# Review of a minibinder against a Desulfobacterales methyltransferase

The target is a methyltransferase from Desulfobacterales, possibly a single domain of it.

Target sequence: MRIIGGSLGGRKLASIRGMAIRPTADRVREAVFNILGSQSREAVVLDLFAGTGALGLEALSRGARRTVFVDHAAQAITLIRKNIVLCRIEDSAHVLQWDIIQNLHCLRPYQGVFDLIFIDPPYKRQMIASALIHLTGACLASPGAVAVAEHDASETIQLPPVWHLTDQRRYGHTGISFLTYQPSNIET

Starting binder sequence: MSEEEFFRRHSRAIAEAAREDPEFIDLLFRFAKEADNAESYREYFRLFREFLRELLRRLRRRR

A model of the two together, with the target as the first chain:
């Protein structure tokens, strides 16, 4: 696994031993960022279920301002921090060990600031829908924010009303859904 | 006024500042990382008050 483009392009990332990341992940990541285009530039990024941090690191390489990485697993936190040091981007990264399925209260200071959000959970139990509910409830997304959800190609994602599907792509068994945050109108 | 209510009252101003002032996100990022290491609620809310004071100062300069 490696960073594909931007200022850090070509750097190999540390990975979890015995938990091989599929080779198509690099190709899928490249496609995602081609579709995003300049949307990562100067973005405040949230990488949920970050794993090695590949998505959040790619965003930083392509001009994102800051990335917050969240994962439940201690091994993932160790790998994310190692990759941040390898990339020399410590000042641009904030790493949190947290159980996303329960809530996102760890992100309370970041209300309304996230422009680009990656959601790449294990393919189980409607975890994307749960993450979107928590994002909405904690008011973390900025108006017009983009969420990129990776899921099994056969999965239909249940969306909260303020999240709208704008694009969907399929790469073999992998589905990628692009969502836009549009907060509810204020009743007068 | 509780500290949670104070934060809630200023959450919109925080979001607006983040969208309008690139230096604000740097300030917020530093606060958030320091708050992770706070050993008590007293320390956390001291850090929050310092952050909010600076935020309000920056918002005043933009008016």
């Amino acid at each position: 696994m490696r960073i594909i483009g931007g200022s850090l392009g070509g750097r190999k990332l540390a990975s979890i031993r015995g938990m091989a990341i599929r080779p198509t992940a690099d190709r899928v990541r490249e496609a995602v960022f081609n579709i995003l285009g300049s949307q990562s530039r100067e973005a405040v990024v949230l990488d949920l279920f970050a794993g090695t941090g590949a998505l959040g690191l790619e965003a930083l390489s392509r001009g994102a301002r800051r990335t917050v990485f969240v994962d439940h697993a201690a091994q993932a936190i160790t790998l994310i921090r190692k990759n941040i040091v390898l990339c020399r981007i410590e000042d641009s990264a904030h790493v949190l060990q947290w159980d996303i399925i329960q809530n996102l209260h760890c992100l309370r200071p970041y209300q309304g600031v996230f422009d680009l959000i990656f959601i790449d959970p294990p393919y189980k139990r409607q975890m994307i829908a749960s993450a979107l509910i928590h994002l909405t409830g904690a008011c973390l997304a900025s108006p017009g924010a983009v969420a990129v959800a990776e899921h099994d190609a056969s999965e239909t994602i249940q969306l909260p009303p303020v999240w709208h599907l704008t694009d969907q792509r399929r790469y073999g068994h992998t589905g990628i859904s692009f969502l836009t945050y549009q907060p509810s109108n204020i009743e007068t | 006024m509780s500290e949670e209510e104070f934060f809630r009252r200023h959450s919109r101003a925080i979001a607006e500042a983040a969208r309008e002032d690139p230096e604000f996100i740097d300030l917020l990022f530093r606060f958030a990382k320091e708050a992770d290491n706070a050993e008590s609620y007293r320390e956390y809310f001291r850090l929050f008050r310092e952050f909010l004071r600076e935020l309000l100062r920056r918002l005043r300069r933009r008016r």

All structures and binding changes described here were predicted by a computational model, and none was measured.

## 1. Phenylalanine 29 to isoleucine

The first candidate changed phenylalanine 29 to isoleucine in helix 2 of the starting binder, which served as the reference. Phe29 lay against the target's Arg66, Val68, Ser92, Ala93, His94 and Tyr110. The predicted effect was strongly negative, and the model could not place the binder reliably. A shorter, branched side chain probably could not fill the space occupied by the flat ring.

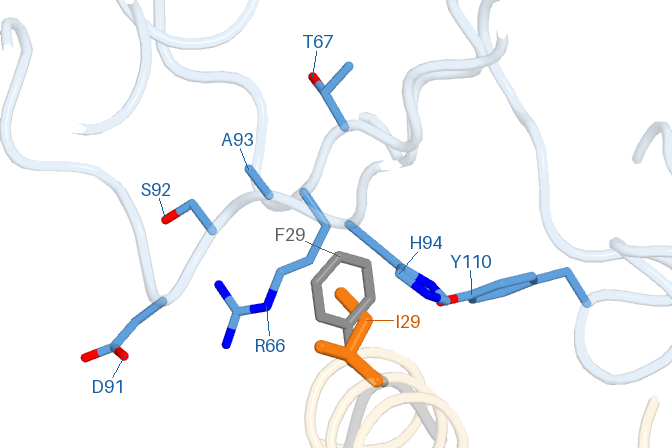
Phenylalanine 29 (gray) to isoleucine (orange), overlaid on the reference pose, with target residues including Arg66, His94 and Tyr110 in blue. Each close-up shows one of several predicted models, with close polar atoms joined by dashes; the description keeps to bonds found in a majority of the models.

## 2. Aspartate 26 to glutamate

Aspartate 26, which formed salt bridges from helix 2 to the target's Arg65 and Arg66, was changed to glutamate. Predicted affinity fell. Glu26 kept only the bridge to Arg66, and the binder's Phe29 lost touch with Ser92 and Ala93. New salt bridges from binder Glu4 to Arg108 and Lys33 to Asp91 did not compensate. The shorter aspartate seemed better placed to engage both arginines.

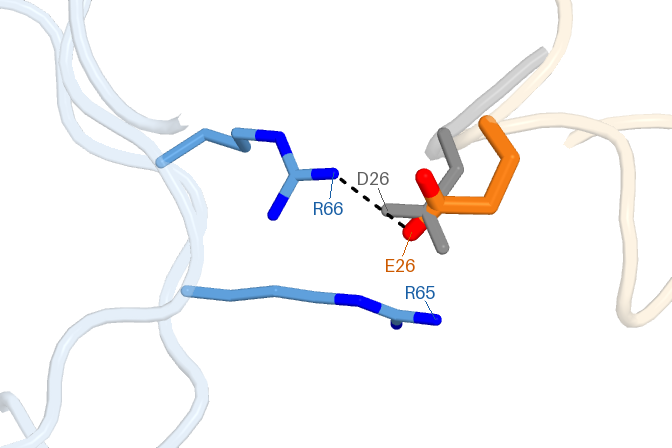
Aspartate 26 to glutamate, with target Arg65 and Arg66.

## 3. Phenylalanine 29 to tyrosine

This candidate changed phenylalanine 29 to tyrosine, adding a hydroxyl to the ring that sat among the target's Val68, His94, Tyr110 and their neighbors. It was a far poorer predicted binder, with no dependable docked structure. The hydroxyl may have lacked room or a hydrogen-bonding partner. Together with the isoleucine result, this suggested a site closely fitted to phenylalanine.

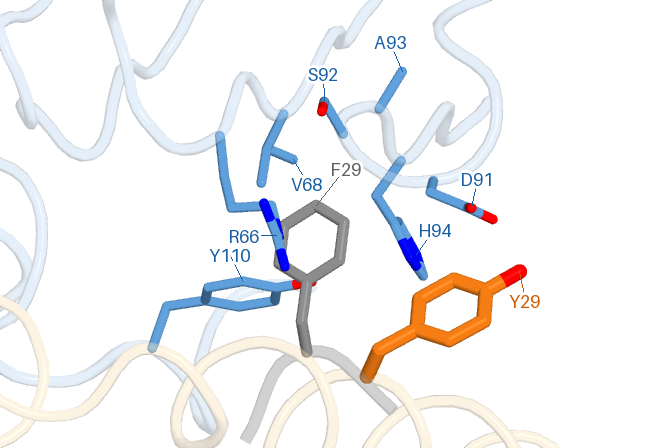
Phenylalanine 29 to tyrosine, with target residues including Val68, His94 and Tyr110.

## 4. Alanine 15 to serine

In helix 1, alanine 15 was changed to serine. The alanine had made no consistent contact with the target. The mutation was predicted to be neutral and was not kept. Ser15 touched the target's Gly112 and hydrogen-bonded to its backbone, while more of helix 1 met Arg108, Pro109 and Gln111. The new bond may only have replaced bonds to water.

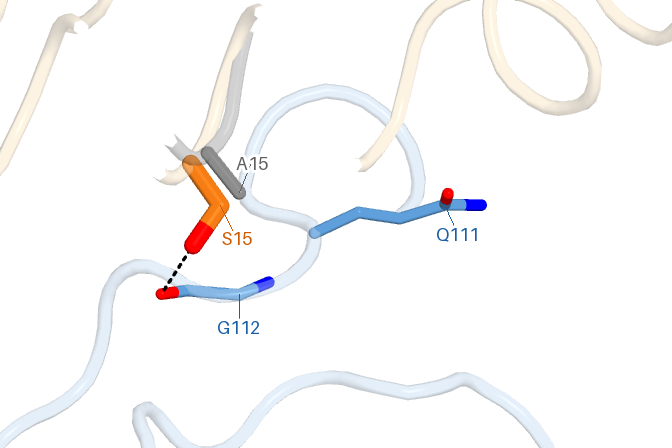
Alanine 15 to serine, with target Gln111 and Gly112.

## 5. Phenylalanine 7 to histidine

Phenylalanine 7, another helix 1 residue without a lasting target contact, was changed to histidine. Predicted affinity was essentially unchanged, so the reference stayed. His7 rested against the target's Arg108, a contact that was probably too peripheral to matter.

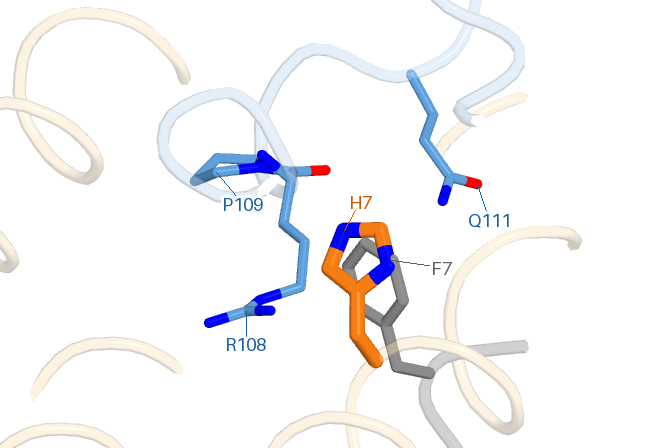
Phenylalanine 7 to histidine, with target Arg108, Pro109 and Gln111.

## 6. Alanine 18 to valine

This candidate changed alanine 18 to valine in helix 1, where the alanine did not regularly touch the target. The predicted effect was positive, and the candidate became the reference. Val18 made no persistent contact either, but its surroundings shifted. The binder's Ala15 met the target's Gly112, Arg19 hydrogen-bonded to the Gly112 backbone, and Pro22 leaned on Arg65, while Ile25 left Val113. The benefit may have been indirect, with the larger side chain adjusting how the helices sat.

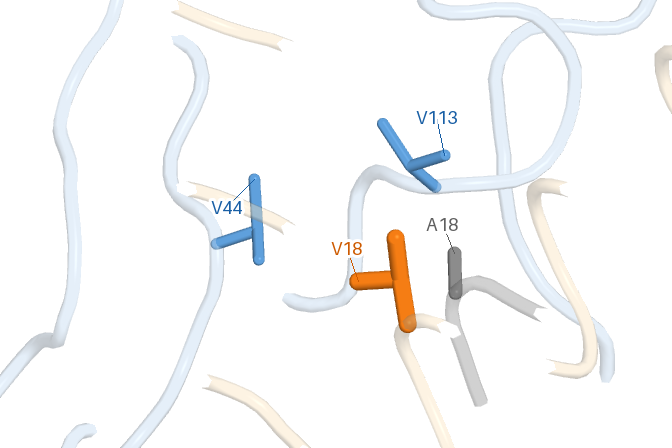
Alanine 18 to valine, with target Val44 and Val113.

## 7. Arginine 19 to tyrosine and lysine 33 to valine

Arginine 19 was changed to tyrosine and lysine 33 to valine. From helix 1, Arg19 had bonded to the target's Gly112 backbone. From helix 2, Lys33 had bonded to the backbone of Glu90 and Ala93 and lain along His94. The pair was predicted to be highly deleterious, leaving the binding mode uncertain. Valine cannot donate the side-chain hydrogen bonds of lysine, and tyrosine is a poor mimic of arginine, so either mutation could have been responsible.

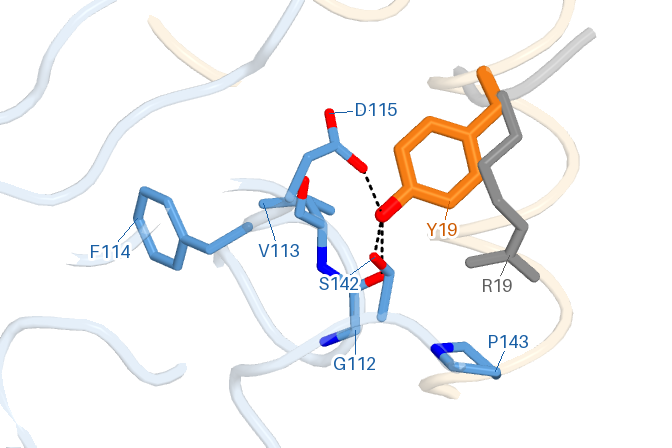
Arginine 19 to tyrosine, with target residues including Gly112, Asp115 and Pro143.

## 8. Isoleucine 25 to leucine and alanine 32 to glutamate

Helix 2 received two mutations, isoleucine 25 to leucine and alanine 32 to glutamate. Ile25 had touched the target's Val44, Arg65 and Arg66, and Ala32 had faced Pro109 and Tyr110. Predicted affinity dropped sharply, and no credible complex emerged. Glutamate may have forced bulk and charge against a largely nonpolar patch, although the altered shape at position 25 could also have contributed.

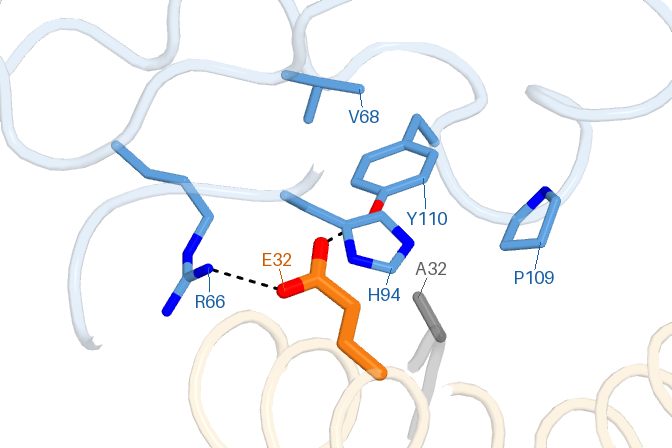
Alanine 32 to glutamate, with target residues including His94, Pro109 and Tyr110.

## 9. Aspartate 36 to glutamate

Aspartate 36, in helix 2, was changed to glutamate. It had hydrogen-bonded to the target's His94. The mutation was predicted to destabilize the complex severely. Glu36 instead formed a salt bridge with Arg81 and a hydrogen bond to the Val95 backbone. Elsewhere, the binder's Arg19 lost Gly112, Pro22 lost Arg65, and Phe29 traded Ala93 for Val44. The longer side chain apparently shifted the binder at the expense of better contacts.

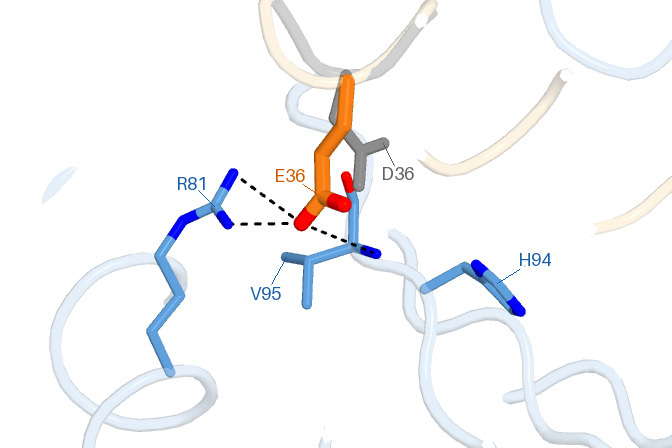
Aspartate 36 to glutamate, with the reference binder overlaid on the new pose beside target Arg81, His94 and Val95.

## 10. Alanine 32 to isoleucine

Alanine 32, the small helix 2 residue against the target's Pro109 and Tyr110, was changed to isoleucine. The result was a much poorer predicted binder whose position on the target was unresolved. Since even a nonpolar replacement fared badly, size was the likely problem. The helix seemed to approach too closely here for much more than a methyl group.

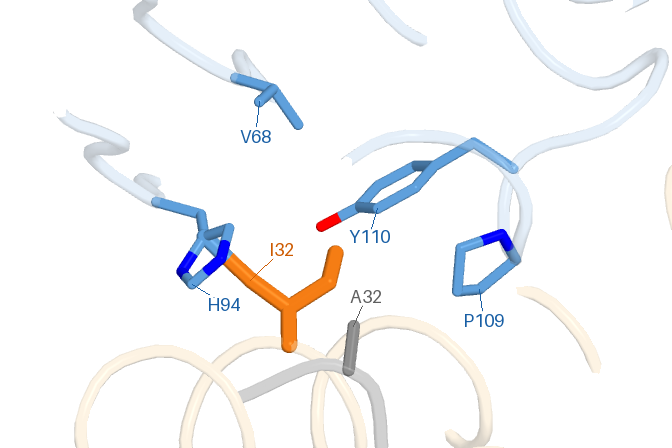
Alanine 32 to isoleucine, with target Val68, His94, Pro109 and Tyr110.

## 11. Proline 22 to aspartate and leucine 28 to tyrosine

This candidate changed proline 22 to aspartate and leucine 28 to tyrosine, both in helix 2. Pro22 had touched the target's Arg65, and Leu28 had covered Pro109 and Tyr110. The predicted effect was very negative, and the model settled on no trustworthy arrangement. Tyrosine may have been too large, or aspartate may have been repelled by the target's nearby Glu42 and Asp115. Their effects could not be separated.

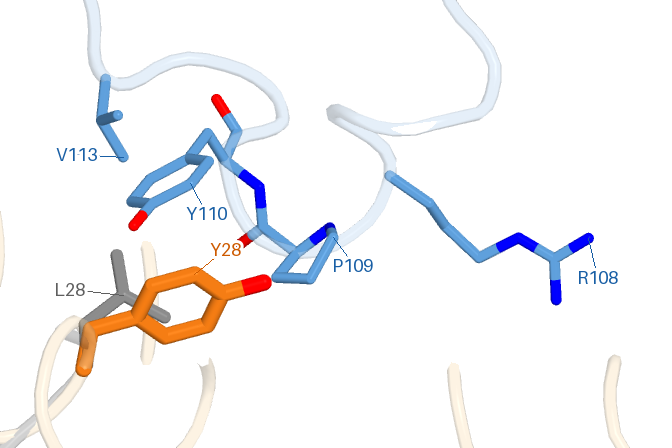
Leucine 28 to tyrosine, overlaid on the reference pose, with target Arg108, Pro109, Tyr110 and Val113.

## 12. Proline 22 to lysine

Proline 22, which met the target's Arg65 from the start of helix 2, was changed to lysine. Predicted affinity rose, and this candidate became the reference, carrying Val18 with it. Lys22 stretched along the target's Glu42, Val44 and Arg65 and formed a salt bridge with Asp115, while the binder's Asp26 gained packing against Arg66. Lysine probably suited the site because its hydrocarbon stem could cover surface while its charged tip reached an acid.

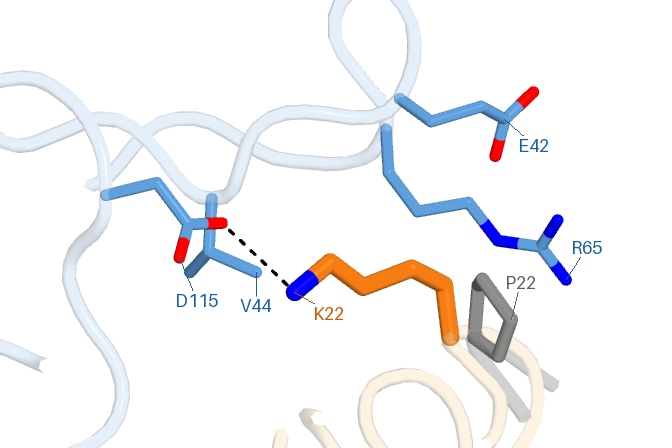
Proline 22 to lysine, with target Glu42, Val44, Arg65 and Asp115.

## 13. Serine 11 to leucine and leucine 59 to arginine

Serine 11 was changed to leucine and leucine 59 to arginine. Ser11, in helix 1, had touched the target's Gln111, whereas Leu59, in helix 3, had no regular target contact. Together the mutations were predicted to stabilize the complex, and both entered the reference. Leu11 reached Pro109 as well as Gln111, although the binder's Ala32 lost Pro109. Arg59 remained off the interface. Added nonpolar packing by Leu11 was a plausible cause, but neither mutation was tested alone.

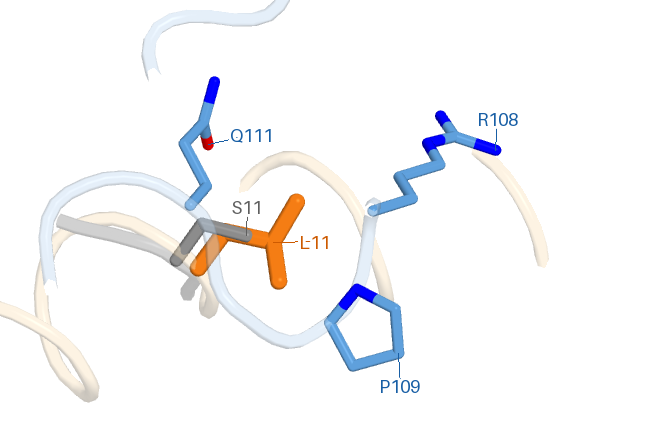
Serine 11 to leucine, with target Arg108, Pro109 and Gln111.

## 14. Tyrosine 41 to glutamate

In helix 3, tyrosine 41 was changed to glutamate at a position that did not engage the target. The predicted effect was negligible, and the reference was retained. Glu41 also stayed clear of the target, which probably explained the tolerance.

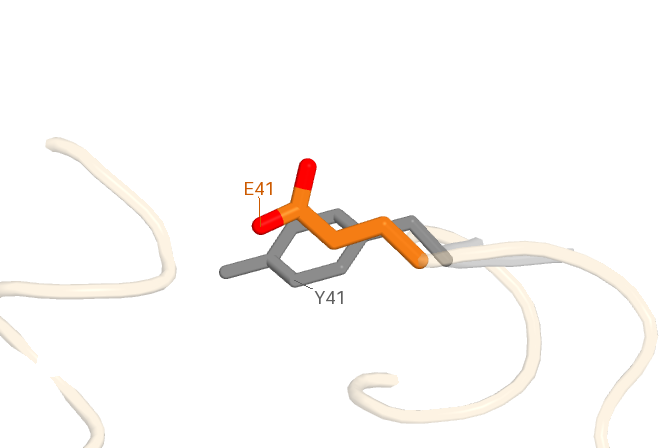
Tyrosine 41 to glutamate, with no target residue close enough to show.

## 15. Arginine 30 to glutamate

Arginine 30 was changed to glutamate. Although in helix 2, it had no stable partner on the target. The charge reversal was predicted to be neutral and was not adopted. Glu30 only grazed the target's Asp91, presumably too lightly for their like charges to matter.

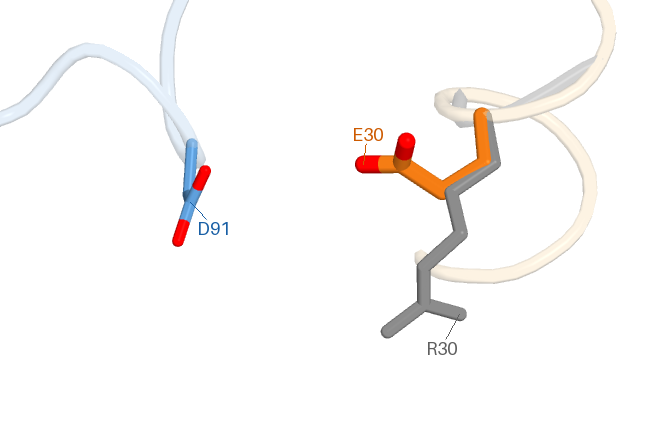
Arginine 30 to glutamate, with target Asp91.

## 16. Arginine 58 to glutamate

Arginine 58, a helix 3 residue outside the interface, was changed to glutamate. Predicted affinity held about level, so the reference stood. Glu58 found no target partner either, suggesting that charge here had little bearing on the interface.

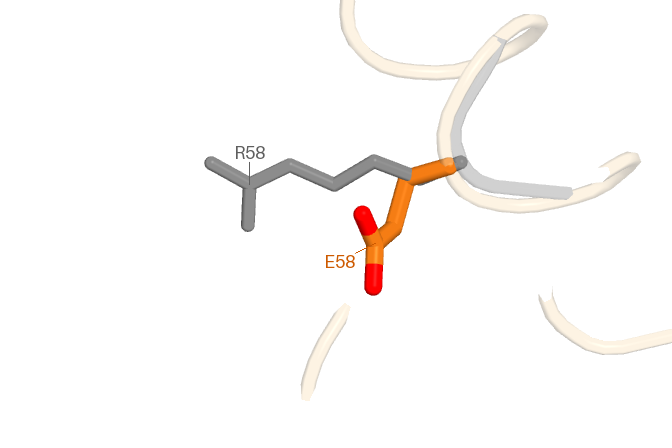
Arginine 58 to glutamate, with no target residue within drawing range.

## The final design and what the target favors

The best design was candidate 13, which combined alanine 18 to valine, proline 22 to lysine, serine 11 to leucine and leucine 59 to arginine. It was a far better predicted binder than the start, with a confidently modelled interface.

Final binder sequence: MSEEEFFRRHLRAIAEAVREDKEFIDLLFRFAKEADNAESYREYFRLFREFLRELLRRRRRRR

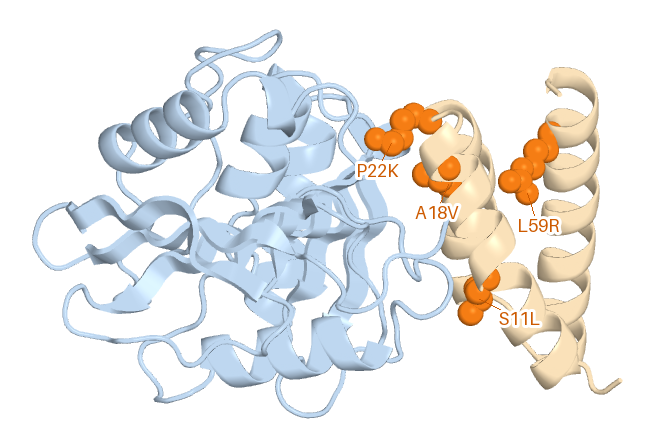
The final complex, with the target in pale blue, the binder in pale orange and the side chains that differ from the start as orange spheres.

The predictions favored an interface carried by a closely fitted helix 2. At its center, the binder needed the plain aromatic ring of Phe29 among the target's Val68, His94 and Tyr110, and the small Ala32 against Tyr110. Binder Ile25 covered Val44 and Val113, Leu28 covered Pro109 and Tyr110, and Phe31 met Pro109. Positions 25 and 28 were changed only in pairs, so their tolerance remained uncertain.

Around this center, the predictions favored charged side chains of matching length: short aspartates at binder position 26 for Arg65 and Arg66 and at 36 for His94, and a long lysine at 22 for Asp115. Binder Lys33, never changed alone, bonded to the backbone of Glu90 and Ala93. In helix 1, the favored design carried nonpolar side chains, with Leu11 on the target's Pro109 and Gln111 and with Val18, in the final model, on Val113.

The predictions argued against replacing Phe29, enlarging Ala32 or lengthening either aspartate, even when new salt bridges appeared. The substitutions tried at binder positions 7, 15, 30, 41 and 58 were tolerated but offered no clear predicted gain.